Q: The target is a DUF4279 domain-containing protein from Methylobacteriaceae: MERDRTRISLRIRHPSRTAAELCGALPFAPGRTWDVGAPRTDPRGTPRPGRYGESYATFPLSEGAGPPAEAVAATAERVAPYGERFLAWRAEGGTVEFFVGWFMEGGNAGDEFGPELLSRLGALGIGLSLDIYSGADA

The starting antibody Fv is: VH: QVQLVQSGAEVKKPGASVKVSCKAFGYTFTDHVIHWVRQAPGQGLEWVGWINPANGVSNYAQKFQGRVTMTRDTSISTAYMELSRLRSDDTAVYYCARYNEKIIALDIWGQGTMVTVSS VL: DIQMTQSPSSVSASVGDRVTIACRASESILTYLNWYQQRPGKAPQLLIYAASSLHSGVPSRFSGSGSGTDFTLTINSLQPEDFATYYCQQSYQLPFTFGGGTKLEIK

This is the structural model for those sequences.
């Protein structure tokens, strides 16, 4: 039985729009957010020097068994109706990406992102960020 | 011990407002969105909305739009839900719940606050 | 809005029995379905997330299955503490919506 796990969040950064604007544009429950100009903190809330140069919003969309390509494809289809919004945000200087956590069962695994999937992500303006963990992480 | 502790029961007349508090313990308050859910007596659960404690951003179910306001005070790790122009069908237990984004679920719930609206 | 329909609305069962509760979504929610247990007078508690994953500390006699629109919660070898109301909830999109609940009563 396959025991790899994949988590996918939609991750948006924007130099001028607020987290409220980003969240209001999508029908997804957000995770972590902050506004451009807000004081910086680490992920635990500990203050750090400086202020955020851009707004940030994440939307957890997928958590399940298996390696990432199939989950990424399903998630792309789910967010496809909002593709014009993503392209507009990118044109304004923002970024839109899937933040993909890949929790491998073993020390080695592979998955194929086919050319049609990559083309679809490109057409939607969605980048991929992969955060890969080997071994049995809990 | 991660927990959410809510304010006590309230009895209100129609047309009044109520403000329920929800204090977080045992985790970084600003790391997790707080959702509000209500349950009329003998009934099921109904989503009211969410607030992000980090920046005060909120979103409400359409049914409550214009009557509910969610706020927070990060200095005391407390979220608030205020419901105005109360009517008898607002009688319910109001829960706050923590959203766990890693598992995409409401993993910690407050004990509930009974709000009774009586004429 | 995604409507969540639970059946049965109530069931009477004995300690040791196997109980199955159904939940149906009005449109596909993939696997973004959670189950909560609510004991009388208490807040709901998370049992299962992502249709089939047991939340930390939940006994293995609880299991969940399904994807798309049809989901089940199964309790094997019912224990006295399992007499409660069970709710399914979709976390696929806002607004979050809940099933009407299934009250599990001791026979």

A: All structures and binding outcomes here are computed predictions, not measurements.

Q: With H: and L: marking the heavy and light chains, each numbered sequentially, and target residues left unprefixed, in what direction, if any, does H:K102F move binding?

A: Upward, in the prediction. In CDR-H3, H:K102 lies against the target's R7 and hydrogen-bonds to it through its own backbone. Phenylalanine keeps the packing, although the hydrogen bond is absent from this model. The likely benefit is that a positive charge beside an arginine gives way to an aromatic ring, a good partner for that side chain. This candidate becomes the parent.

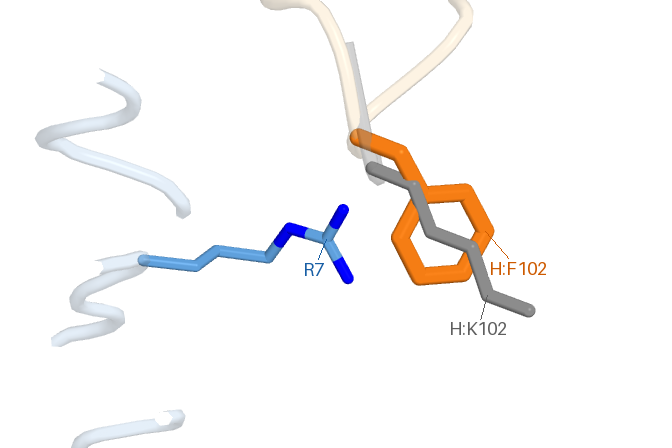
H:K102F beside target R7, with the old side chain in gray, the new one in orange and the target in blue. These views use one predicted model apiece and draw its polar contacts as dashes; the text follows the consensus of the predictions, so the two can differ.

Q: Does L:L94Y bring about stronger binding than the parent's?

A: No, predicted binding weakens sharply. L:L94, in CDR-L3, nestles against the target loop at P27, F28 and A29, and its backbone hydrogen-bonds to that of P27. With tyrosine, the complex cannot be modelled reliably, so the new contacts are unknown. The longer, rigid side chain may not fit where the backbones come so close. Leucine stays.

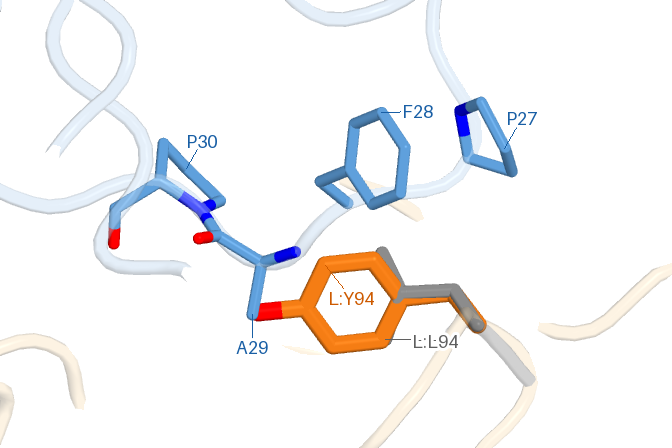
L:L94Y laid onto the parent's pose, with target P27, F28, A29 and P30.

Q: If L:Q93A is made next door, does binding suffer?

A: Yes, it is expected to suffer. L:Q93 rests against P27 in the same target loop, whereas alanine hardly reaches it. Glutamine's length probably helps cover the proline ring, showing how a polar residue can also serve in packing. The mutation is dropped.

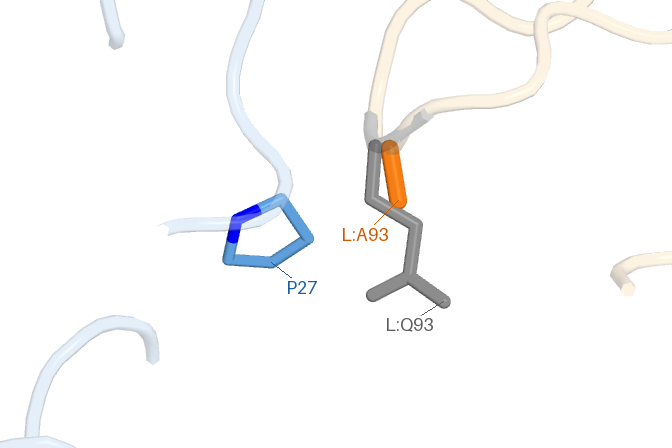
L:Q93A beside target P27.

Q: Which way, if at all, does H:I104V shift binding?

A: Steeply downward, by prediction. H:I104, in CDR-H3, lies along a target strand at P60, L61 and S62. Valine is also branched and hydrophobic, and only one carbon smaller, yet the candidate has no dependable placement on the target. That extra carbon may be needed to fill the space against the strand. The parent is unchanged.

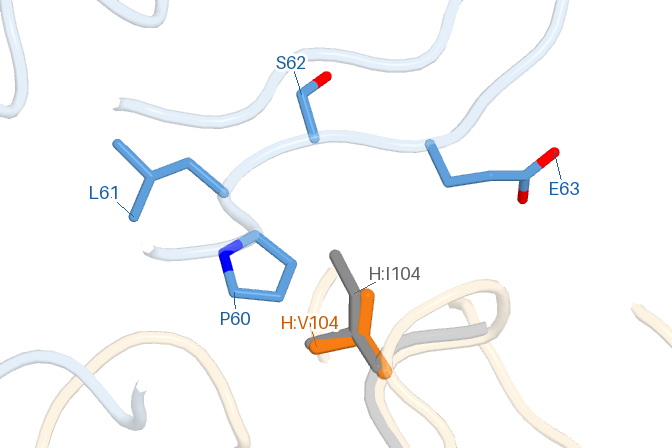
H:I104V overlaid on the parent's pose, with target P60, L61, S62 and E63.

Q: Does H:I104N give stronger binding than the parent has?

A: No, computed binding is far weaker. No trustworthy arrangement emerges to replace isoleucine's contacts with P60 through S62. Asparagine is roughly similar in size, but its amide is costly to bury without hydrogen-bond partners. Together with valine, it suggests that the site needs both hydrophobicity and reach, so isoleucine remains.

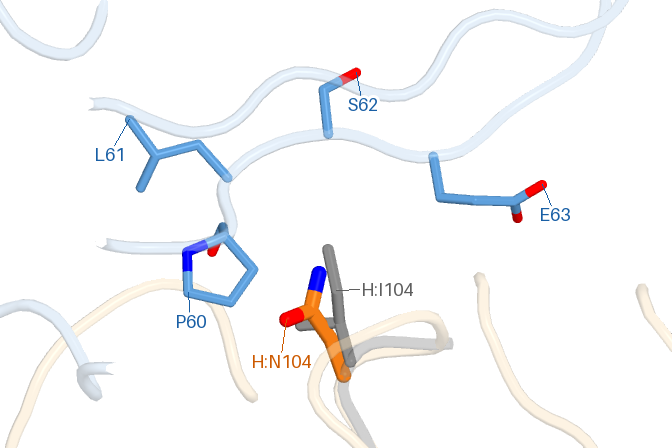
H:I104N placed on the parent's pose, alongside target P60 through E63.

Q: Would binding suffer with H:E101Y?

A: Yes, and badly, according to the prediction. H:E101, also in CDR-H3, leans on P60 and forms no salt bridge with the target, so it might look easy to replace. With tyrosine, however, the binding mode becomes uncertain. A bulky ring may crowd the strand or disturb the shape of CDR-H3. The candidate is set aside.

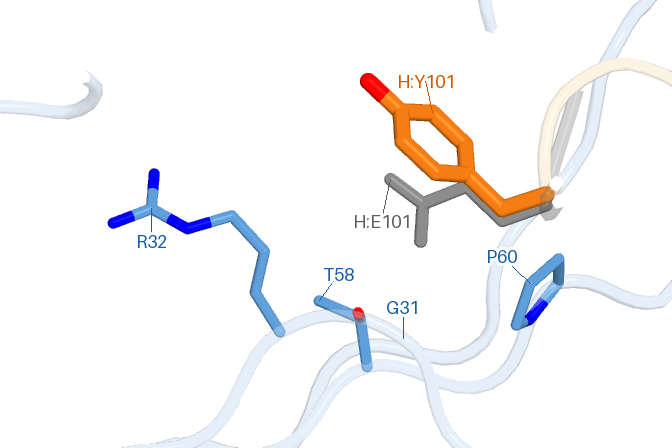
H:E101Y laid onto the parent's pose, among target G31, R32, T58 and P60.

Q: In what direction, if any, does H:V33W take binding?

A: Far downward, as modelled. H:V33, in CDR-H1, only grazes P30 and G31, and the tryptophan candidate finds no convincing fit. A light contact need not mean there is spare room, and this gap is probably too narrow for an indole. Valine is kept.

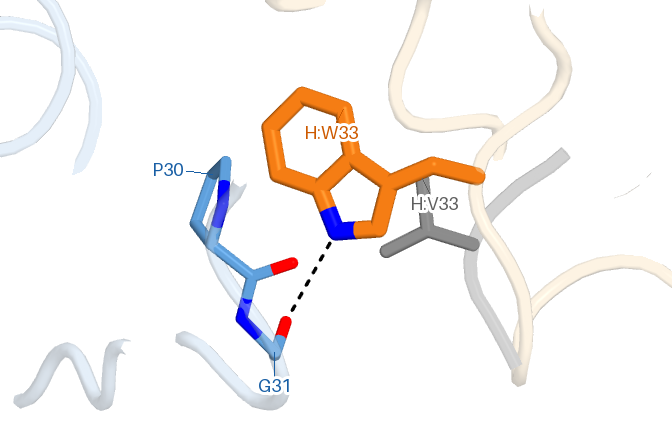
H:V33W near target P30 and G31.

Q: Does H:E101R strengthen binding relative to the parent?

A: No, predicted binding falls a long way. Glutamate sits against P60, but the arginine complex is too uncertain to read. Reversing the charge could be unfavorable near the target's R32. Since neutral tyrosine also fares poorly, though, added bulk or loss of the acid is a better shared explanation. Glutamate stays.

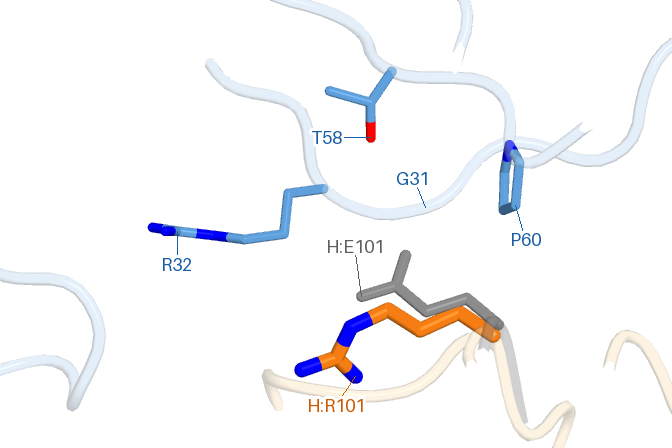
H:E101R overlaid on the parent's pose, with target G31, R32, T58 and P60.

Q: If H:V57L is made, does binding suffer?

A: No, it is actually predicted to improve. In CDR-H2, H:V57 meets a target helix at A20. Leucine keeps that contact and extends to A19 and C23. These small residues offer a nonpolar surface, which the longer side chain plausibly covers more fully. The new parent carries H:V57L/H:K102F.

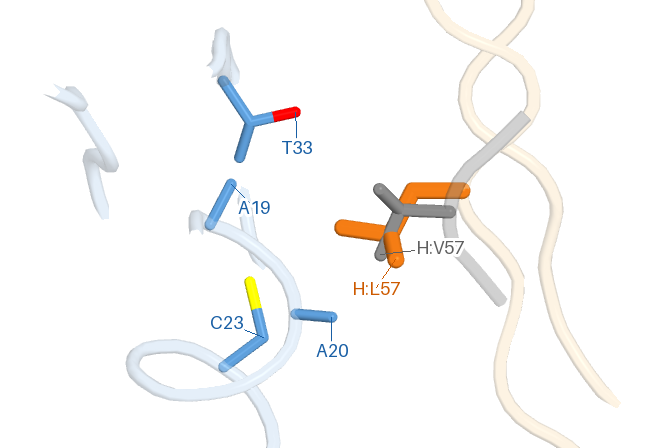
H:V57L with target A19, A20, C23 and T33.

Q: Where, if anywhere, does H:N55S move binding?

A: Downward, in the computed comparison. H:N55, in CDR-H2, hydrogen-bonds to both the backbone and the side chain of T33, on a target strand. Serine sits against T33 and still bonds to it, but loses the link to its backbone. H:N52 gains a hydrogen bond to the G31 backbone, apparently too little to compensate. The parent keeps asparagine.

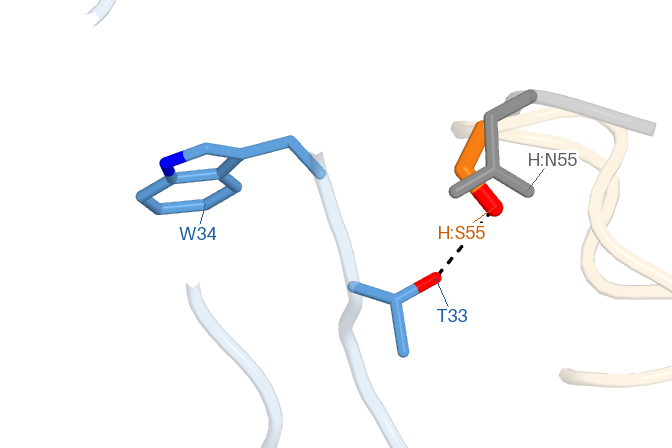
H:N55S beside target T33 and W34.

Q: Does H:H35Y make binding stronger than the parent's?

A: No, it is expected to become much weaker. H:H35, in CDR-H1, just brushes A29, and with tyrosine the antibody cannot be placed with any assurance. This position typically lies low in an antibody's binding site, where a larger ring could displace its neighbors, but the contacts do not establish a cause. Histidine remains.

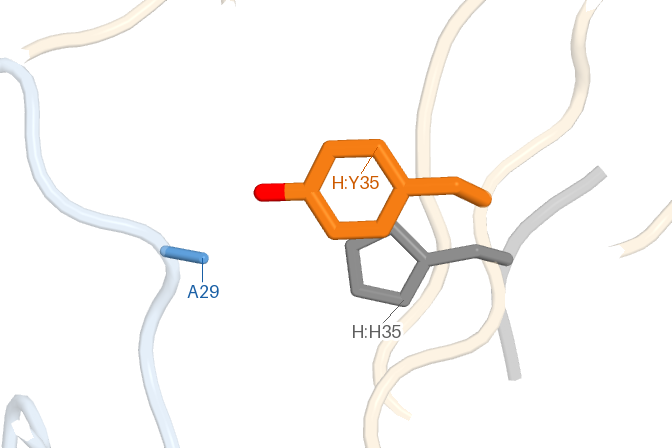
H:H35Y near target A29.

Q: Would H:N55L hurt binding?

A: Yes, modelled binding suffers. Leucine makes contact with T33 and W34, but its side chain cannot form asparagine's hydrogen bonds. The bond from H:N52 to the G31 backbone appears again without rescuing the candidate. Both replacements lose the link to the T33 backbone, which suggests that the amide's geometry matters here. Asparagine stays.

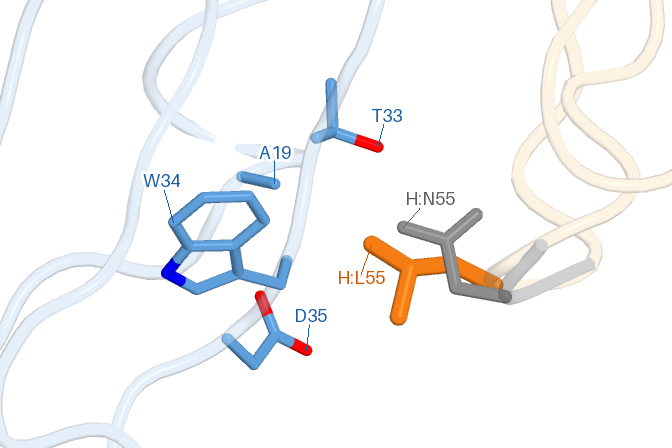
H:N55L with target A19, T33, W34 and D35.

Q: In what direction, if any, does L:Y32N move binding?

A: Upward, by a large predicted margin. In CDR-L1, L:Y32 presses against L61, S62 and R78, and hydrogen-bonds to S62 and the L61 backbone. Asparagine retains only the bond to the L61 backbone. Elsewhere, L:S53 in CDR-L2 gains a hydrogen bond to R5, while H:Y99 loses its contact with A29. The smaller residue may let the light chain settle more comfortably, but the contacts alone do not explain so large a gain. The mutation joins the parent.

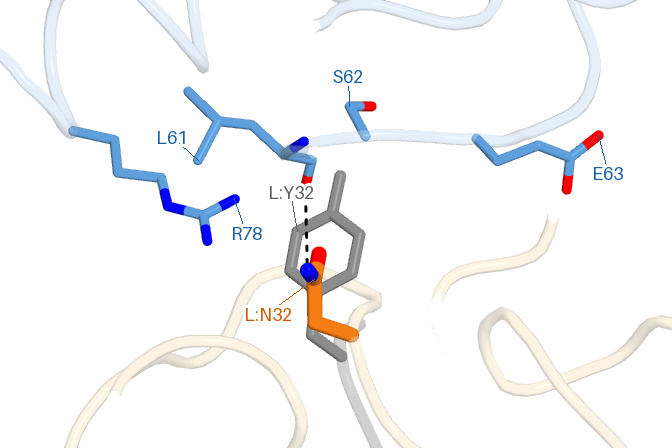
L:Y32N with target L61, S62, E63 and R78.

Q: Does H:F102V bring stronger binding than this parent's?

A: No, predicted binding roughly matches it. In this parent, H:F102 lies against R7 and also makes a backbone hydrogen bond to it. Valine keeps the packing without that bond, and the salt bridge between H:D31 and R32 disappears too. Why these losses cost so little is unclear. The tie suggests that the earlier gain owes more to replacing lysine with something nonpolar than to the ring itself. Phenylalanine is retained.

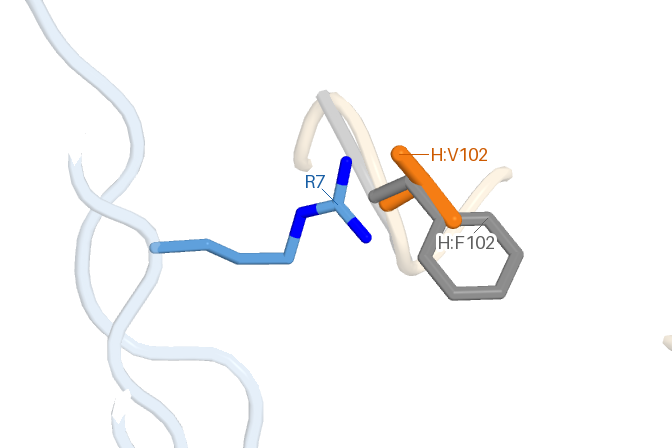
H:F102V beside target R7.

Q: Which candidate ranks highest overall?

A: The one carrying H:V57L/H:K102F/L:Y32N, which has a confidently modelled interface and is predicted to bind far better than the start: VH: QVQLVQSGAEVKKPGASVKVSCKAFGYTFTDHVIHWVRQAPGQGLEWVGWINPANGLSNYAQKFQGRVTMTRDTSISTAYMELSRLRSDDTAVYYCARYNEFIIALDIWGQGTMVTVSS VL: DIQMTQSPSSVSASVGDRVTIACRASESILTNLNWYQQRPGKAPQLLIYAASSLHSGVPSRFSGSGSGTDFTLTINSLQPEDFATYYCQQSYQLPFTFGGGTKLEIK

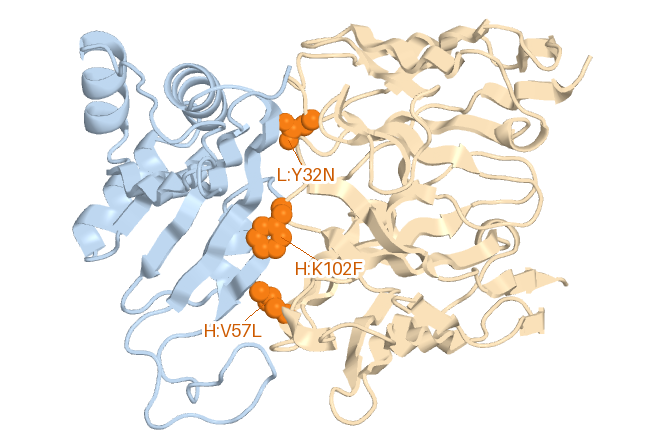
The whole final complex, with the target in pale blue, the binder in pale orange and the side chains that differ from the start as orange spheres.

Q: What does this target want from a binder?

A: The predictions favor closely fitted nonpolar side chains: isoleucine at H:104 along P60 through S62, leucine at L:94 against P27 through A29, and leucine at H:57 over A19 and A20. Beside R7, they prefer an uncharged, hydrophobic H:102, with phenylalanine and valine about equal.

They also favor asparagine at H:55 and L:32, where it bonds to the target backbone at T33 and L61 respectively, and the reach of glutamine at L:93 against P27. Other modelled contacts, untested by mutation, include H:D31 with R32, H:W50 with C23 and P30, H:N52 with T33, L:S53 with R5, and L:Y92 with R78.

The predictions disfavor large aromatics at H:33, H:35 and L:94, tyrosine or arginine in place of H:E101, a shorter or polar H:104, and loss of the amide at H:55. More contact is not always better, since at L:32 a small hydrogen-bonding side chain ranks well above a ring that touches more of the target.